# Nanobody changes against the C2 domain of RPGR-interacting protein 1

The target was the C2 domain of human X-linked retinitis pigmentosa GTPase regulator-interacting protein 1.

Target sequence: GGRKAQEEEFRSESWEPQNELWIEITKCCGLRSRWLGTQPSPYAVYRFFTFSDHDTAIIPASNNPYFRDQARFPVLVTSDLDHYLRREALSIHVFDDEDLEPGSYLGRARVPLLPLAKNESIKGDF

Starting nanobody, numbered sequentially: QVQLVETGGGLVQPGGSLRLSCTASGFTFSERTMNWVRQAPGKGLEWLSGITGSGGRTSYADSVKGRFTISRDNAKNTLYLQMNSLQPDDTAVYFCARGRRNAVNPGGFYIKYWGQGTQVTVSS

Here is the predicted structure of the unmutated complex.
Amino acid sequence: GGRKAQEEEFRSESWEPQNELWIEITKCCGLRSRWLGTQPSPYAVYRFFTFSDHDTAIIPASNNPYFRDQARFPVLVTSDLDHYLRREALSIHVFDDEDLEPGSYLGRARVPLLPLAKNESIKGDF
Amino acid sequence: QVQLVETGGGLVQPGGSLRLSCTASGFTFSERTMNWVRQAPGKGLEWLSGITGSGGRTSYADSVKGRFTISRDNAKNTLYLQMNSLQPDDTAVYFCARGRRNAVNPGGFYIKYWGQGTQVTVSS
Repeated sequence: GGRKAQEEEFRSESWEPQNELWIEITKCCGLRSRWLGTQPSPYAVYRFFTFSDHDTAIIPASNNPYFRDQARFPVLVTSDLDHYLRREALSIHVFDDEDLEPGSYLGRARVPLLPLAKNESIKGDF
Repeated sequence: QVQLVETGGGLVQPGGSLRLSCTASGFTFSERTMNWVRQAPGKGLEWLSGITGSGGRTSYADSVKGRFTISRDNAKNTLYLQMNSLQPDDTAVYFCARGRRNAVNPGGFYIKYWGQGTQVTVSS
């Protein structure tokens, strides 16, 4: 809930984004290192729409990292965005910076984005 | 801000050795996996080796296994690459790099930060 603050980007004479999408990765639980007796050093990565990959900070030696990572994605309300939101899920991978094995990850989540196409928010554990 | 500065390159004869150094600042060096990559003239970037923050685990590309040794000194914020048995094909600019996994292809590796590099030339 609550009102969103006014965004400075709406003051330019050039065409400006009409909306912002906010993504927060708050925490993970129960992560386990590949090696007995050690803790992973996790970080999360996702790619939203046409933006570059976004990564969180690395939380050293934690099975239950608390990232509190927020990112804003200024978007144009277009048919491409609408199609993306209705058909795609946000894939979030959690990696261990201490694991050098290619293709390995600590966990993965897929978050369907359809509610955003309906001007609804998404919150939950995935 | 993240800074990585490579030193130790130079001209060496085939069969020779060099030790590269990379001094890091702007982040907690001991907490981060670090890598060496190189770029030969007219070629793309080639990943060579990585070492975990603690230094407990290392990995090498097949092209350099047995000849190159990665190490780090966390007290000095310095990454090292000992290169032995150098051959002309090892001629390249060598970069110290900090990267992460790719969101689209988790097996991929993305270089987020690297330095200006140090030239290594292997020639008779």

All structures, gains, losses and neutral effects reported here were computed, not measured.

## Round 1: T33N+I51L+R100V

The T33N+I51L+R100V variant was predicted to bind less strongly than the starting design, which remained the incumbent. Binder T33 in CDR1 had hydrogen-bonded to target D97, I51 in CDR2 had grazed target L100, and R100 in CDR3 had formed salt bridges with target D53 and D55. The variant could not be placed reliably, leaving the cause unresolved.

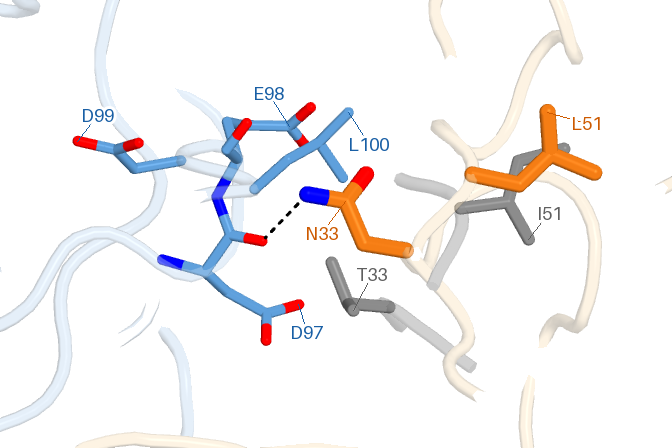
T33N and I51L near target D97, E98 and L100, with old side chains gray, new ones orange and target residues blue. The close-ups each come from a single predicted structure, whose polar contacts are dashed; the text follows the consensus of the predictions, so the two can differ.

## Round 2: T33S+G53S+R101P

With T33S+G53S+R101P, predicted affinity roughly matched that of the incumbent, which was retained. Binder S33 and S53 added hydrogen bonds to target D97 and E98, respectively, while P101 lost the arginine's bonds to target Y43 and the target backbone at D99–E101. The pose shifted, and gains and losses may have cancelled.

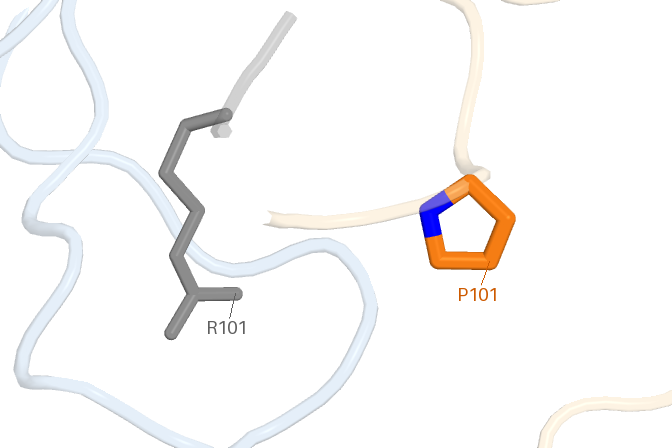
R101P, with the old binder overlaid on the new pose and no target residue near enough to draw.

## Round 3: G107S+Y110R

When G107S+Y110R was applied, binding was expected to weaken, and the pair was dropped. In CDR3, G107 had only brushed target P102 and G103, and Y110 had made no lasting contact. With no dependable pose for the variant, the contacts offered no explanation.

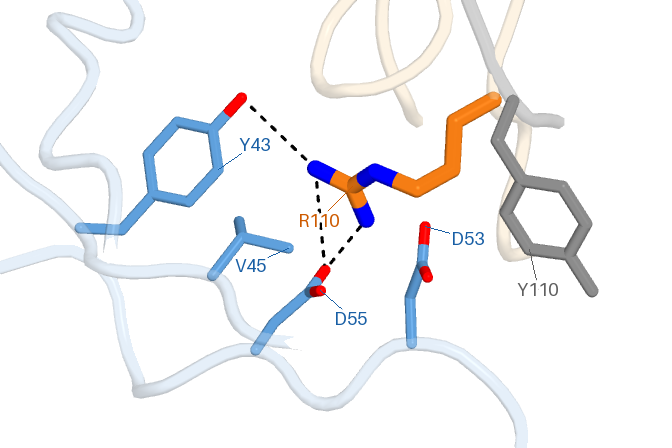
Y110R near target Y43, V45, D53 and D55.

## Round 4: R32N+T33S+G107S

R32N+T33S+G107S was flagged for a predicted affinity gain and became the incumbent. Binder S33 hydrogen-bonded to the side chain of target D97, a good acceptor for a hydroxyl, while N32 gave up most packing against target I58. Binder S107 stayed peripheral, but neighbouring P106 gained a backbone hydrogen bond with target G103. Either new bond may have helped.

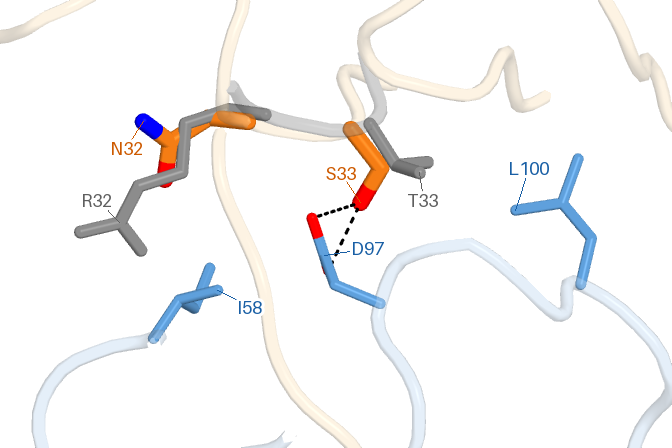
T33S and R32N near target I58, D97 and L100.

## Round 5: R101P+N102S+Y110R

Under R101P+N102S+Y110R, the modelled interaction was favoured, and all three CDR3 changes were kept. Unlike the tyrosine, binder R110 engaged target D53 and D55, forming salt bridges that plausibly suited this acidic patch. Binder P101 lost the arginine's hydrogen bonds but laid its ring against aromatic target Y43 and F95. Binder S102 remained marginal.

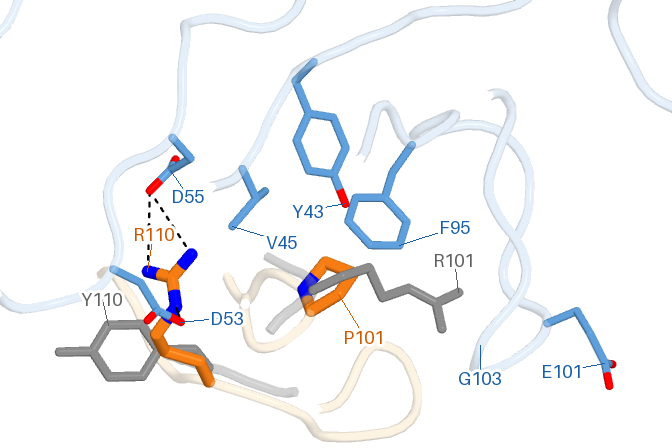
R101P and Y110R near target Y43, D53, D55 and F95.

## Round 6: S102N+V104G+R110Y

After S102N+V104G+R110Y, the interface was predicted to be far less stable, so the incumbent stood. Binder Y110 offered target D53 and D55 hydrogen bonds in place of salt bridges, G104 lost the valine's packing on target R47, and N102 met target F95. The pose also moved. The lost charge was a plausible contributor, though it was not isolated.

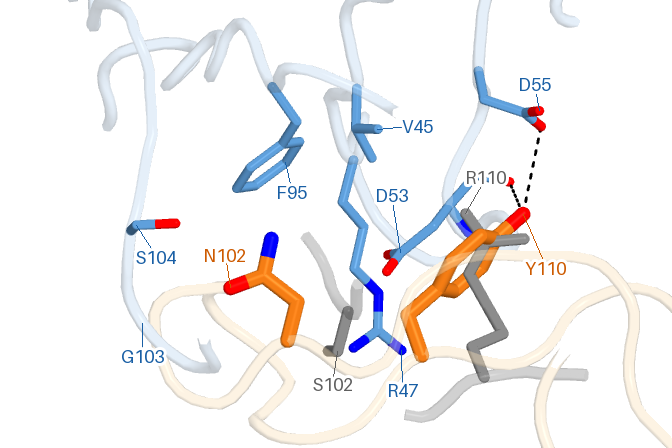
R110Y and S102N near target R47, D53, D55 and F95.

## Round 7: G56S+R100V+G108S

The G56S+R100V+G108S variant was predicted to bind more strongly and replaced the incumbent. In CDR2, S56 added a hydrogen bond to target E98. Binder V100 kept only the packing against target Y43, S108 stayed uninvolved, and R98 gained a salt bridge to target D97. Unlike in round 1, binder R110 already paired with target D55, perhaps making R100 dispensable.

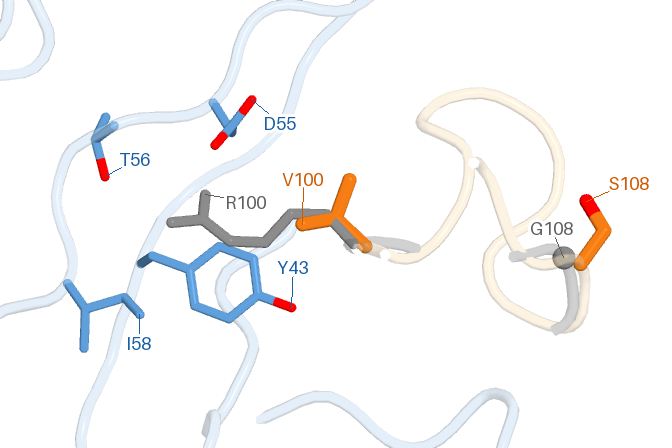
R100V and G108S with target Y43, D55, T56 and I58.

## Round 8: G53S+V104S

With G53S+V104S, computed affinity was about level with the incumbent's, and neither change was adopted. Binder S53 gained a hydrogen bond to target E98 as S56 lost its own, suggesting an even exchange. Binder S104 gave up the valine's contact with target R47 at no evident net cost.

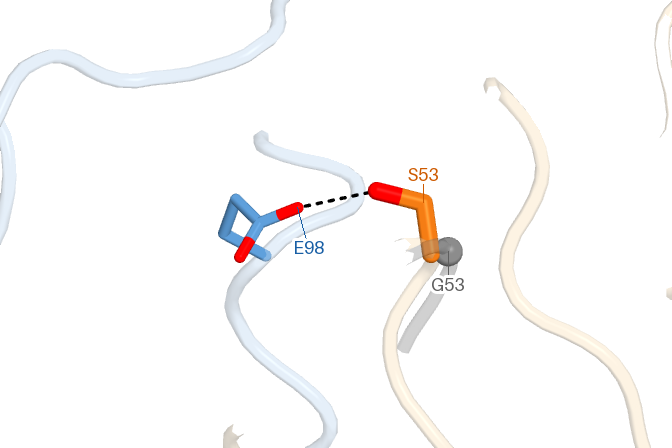
G53S beside target E98.

## Round 9: V100L+V104D+S107G

When V100L+V104D+S107G was applied, binding was expected to stay much the same, and the incumbent held. The longer binder L100 reached target D55 as well as Y43, D104 replaced packing on target R47 with a salt bridge, and G107 stayed peripheral. The new contacts brought no apparent net benefit.

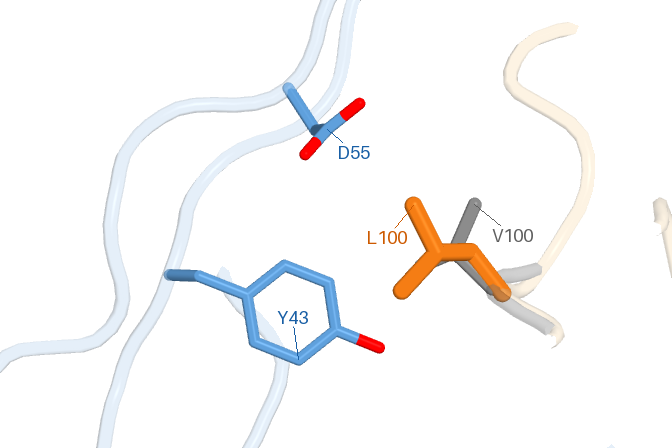
V100L beside target Y43 and D55.

## Round 10: E31A+P106Y

E31A+P106Y was flagged for a predicted affinity loss and discarded. Binder A31 in CDR1 no longer rested on target P60. In CDR3, Y106 kept contact with target H93 and F95 and reached target Y105, but lacked the proline's backbone hydrogen bond with target G103. Either loss may have outweighed the added aromatic packing.

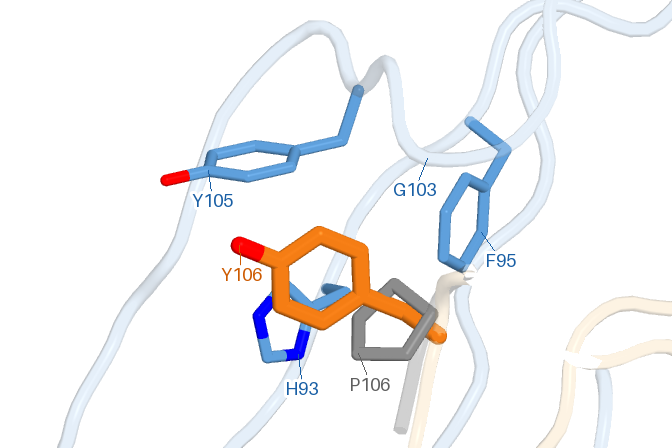
P106Y among target H93, F95, G103 and Y105.

## Round 11: E31A+P101Y+S107T

Under E31A+P101Y+S107T, the modelled interaction was disfavoured, leaving the incumbent in place. Binder Y101 hydrogen-bonded to target Y43 and L100, and T107 leaned on target G103. However, binder A31 again loosened contact with target P60, while R98 and R110 lost salt bridges to target D97 and D55, respectively. These losses plausibly dominated.

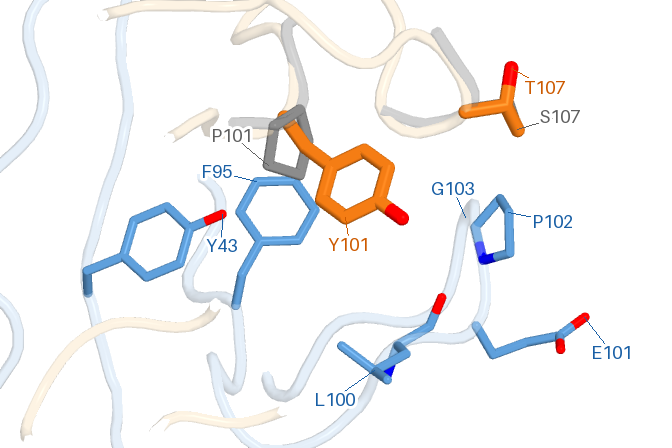
P101Y and S107T near target Y43, F95, L100 and G103.

## Round 12: E31W+R98H+V104D

After E31W+R98H+V104D, the computed interface was less stable, and the changes were rejected. Binder W31 preserved packing on target P60, and D104 paired with target R47. The shorter, largely neutral binder H98 lost the salt bridge to target D97, while binder R57 lost its bonds to target E98 and approached like-charged target R34. Poorer charge pairing was a likely cause.

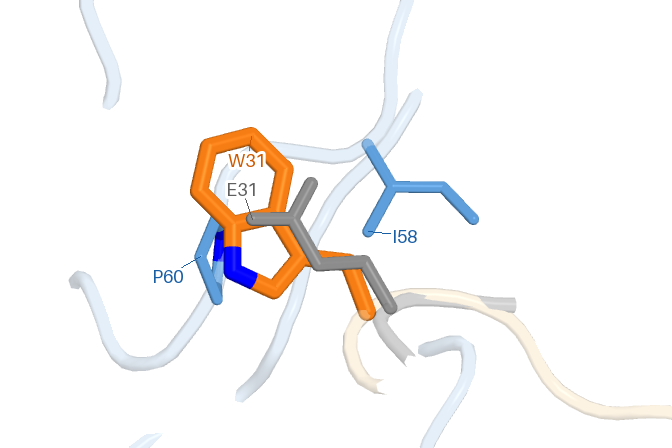
E31W beside target I58 and P60.

## Round 13: G53S+S56G+V104S

The G53S+S56G+V104S variant was predicted to bind about as strongly as the incumbent and was not kept. The hydrogen bond to target E98 passed from binder position 56 to 53, suggesting that either serine could serve. Binder S104 again released target R47.

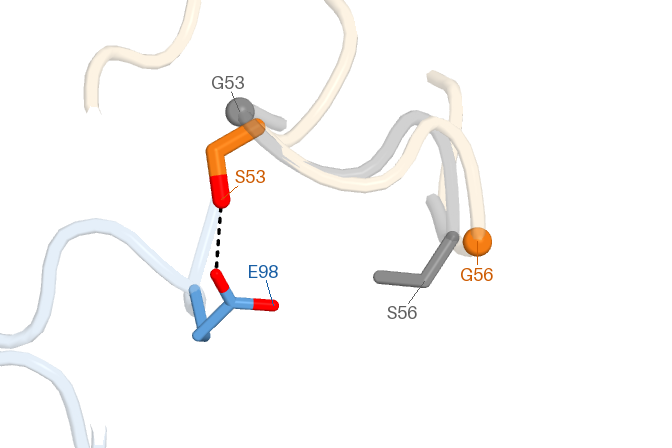
G53S and S56G beside target E98.

## Round 14: T52Y+R57H+P101K

With T52Y+R57H+P101K, predicted affinity fell far below that of the incumbent, which stayed. Binder Y52 spread across target W35 and E98–L100, and K101 hydrogen-bonded to target D99, E101 and S104. Yet binder H57 lost the arginine's packing on target W35 and its bonds to target E98, which also parted from binder S56. Disruption of this CDR2 network may have driven the drop.

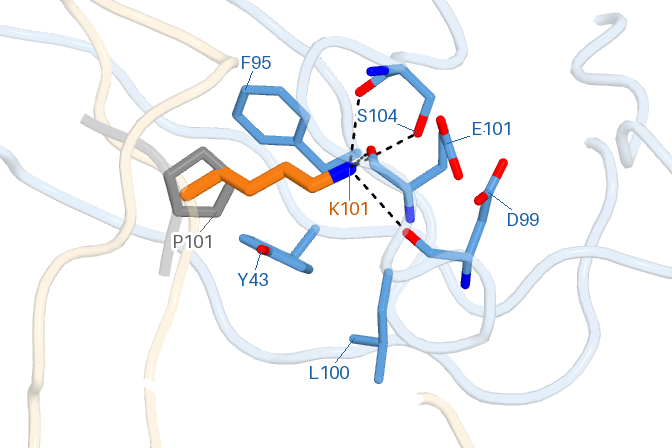
P101K near target Y43, F95, D99, E101 and S104.

## Round 15: V104S+F109M

When V104S+F109M was applied, binding was expected to strengthen slightly, and both CDR3 changes were carried forward. Binder S104 lost contact with target R47, and neither F109 nor M109 engaged the target consistently. The contacts did not explain the small gain.

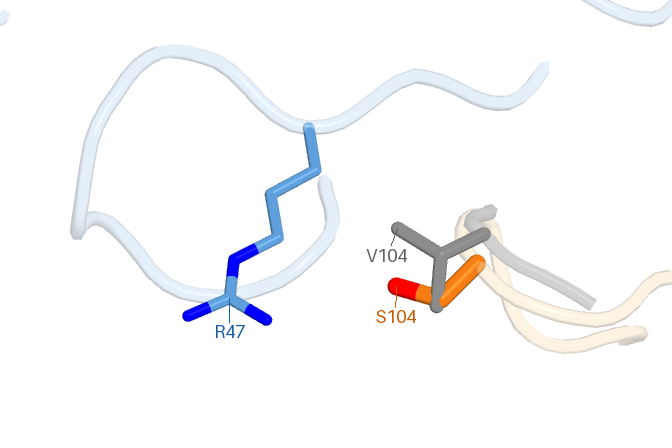
V104S beside target R47.

## Round 16: R57W+V100M+R110N

R57W+V100M+R110N was flagged for a large predicted affinity loss and set aside. Binder R57 had formed a salt bridge with target E98, R110 had done so with target D53 and D55, and V100 had rested on target Y43 and D55. No reliable pose emerged, so the cost of removing both positive charges remained an inference.

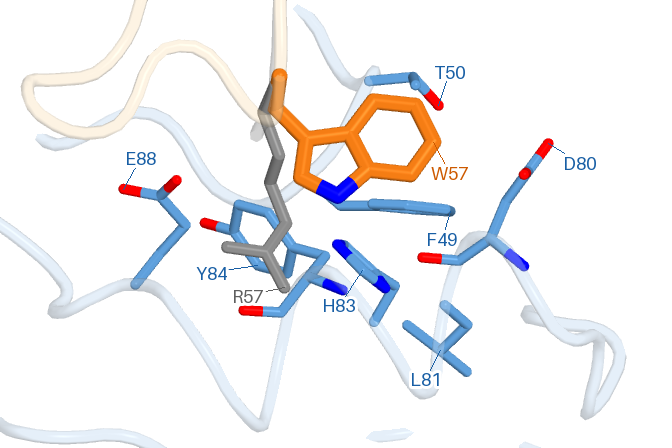
R57W, with the old binder overlaid on the new pose, near target F49, T50, H83 and Y84.

## Round 17: S56G+M109R

Under S56G+M109R, the modelled interaction was slightly disfavoured, and the incumbent was retained. Binder G56 lost the hydrogen bond to target E98, R109 only skimmed target L100, and V100 slipped off target Y43. Unlike in round 13, no binder S53 replaced the missing hydroxyl, which may account for the dip.

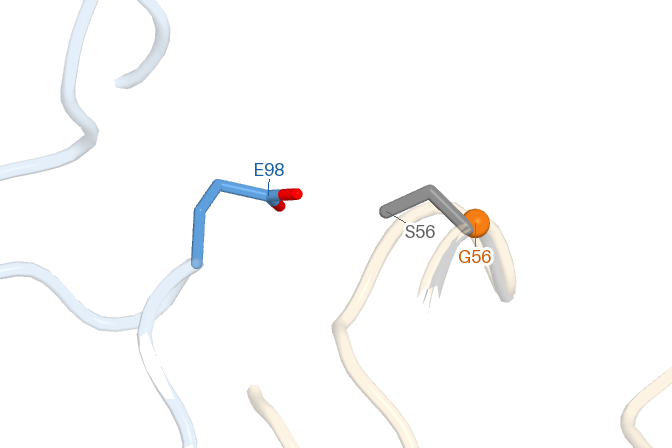
S56G beside target E98.

## Round 18: G53S+V100L+S107G

After G53S+V100L+S107G, the predicted interface was about as stable as before, so the incumbent stood. Binder L100 covered target Y43 and D55 as valine had, and G107 remained marginal. Binder S53 added a hydrogen bond to target E98, perhaps redundant alongside binder S56.

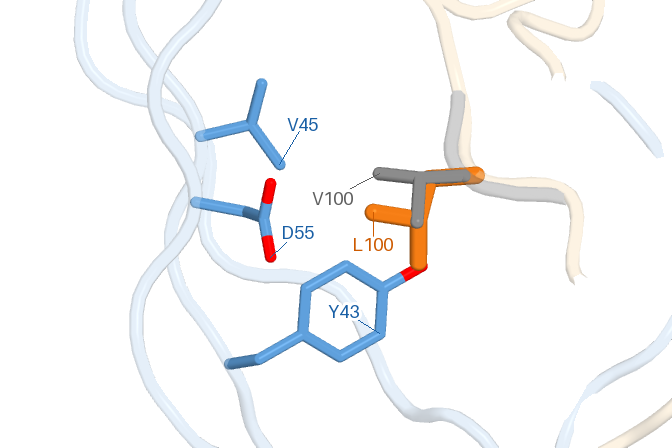
V100L near target Y43, V45 and D55.

## The final design

The best design came from round 15 and was predicted to bind far better than the start. It carried R32N+T33S+G56S+R100V+R101P+N102S+V104S+G107S+G108S+F109M+Y110R.

Final sequence: QVQLVETGGGLVQPGGSLRLSCTASGFTFSENSMNWVRQAPGKGLEWLSGITGSGSRTSYADSVKGRFTISRDNAKNTLYLQMNSLQPDDTAVYFCARGVPSASNPSSMRIKYWGQGTQVTVSS

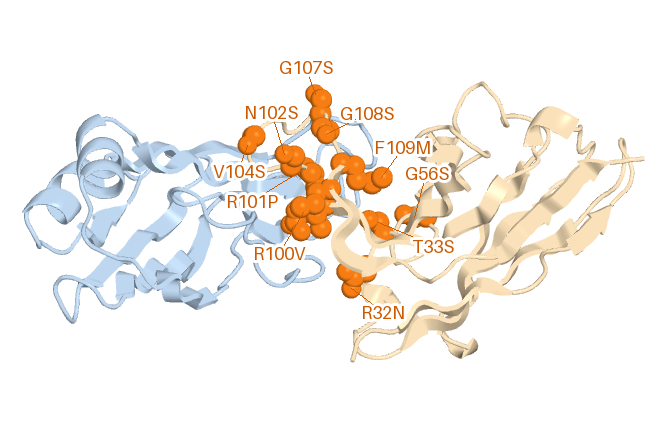
The final complex, with the target pale blue, the binder pale orange and side chains that differ from the start as orange spheres.

## What this target wants from a binder

Because changes came in groups, preferences at single positions remained inferences. The predictions favoured positive side chains facing the target's acidic loops: binder R57 at target E98, R98 at target D97, R110 at target D53 and D55, and K112 at target D55. Context mattered, since Y110R and R100V each appeared in both a gain and a loss. Small hydroxyls complemented these charges, with binder S33 at target D97 and a serine at binder position 53 or 56 at target E98.

On the target's strands, the predictions favoured compact nonpolar residues: binder valine or leucine at 100, and P101 and P106, together covering target Y43, H93 and F95. Binder A103 and P106 supplied backbone hydrogen bonds, while T52 and S59 lay against target L100. Binder position 104 tolerated valine, serine or aspartate.

The predictions argued against removing binder arginines 57, 98 or 110, replacing binder E31 beside target P60, or putting large side chains at binder positions 101 and 106, even where they added contacts.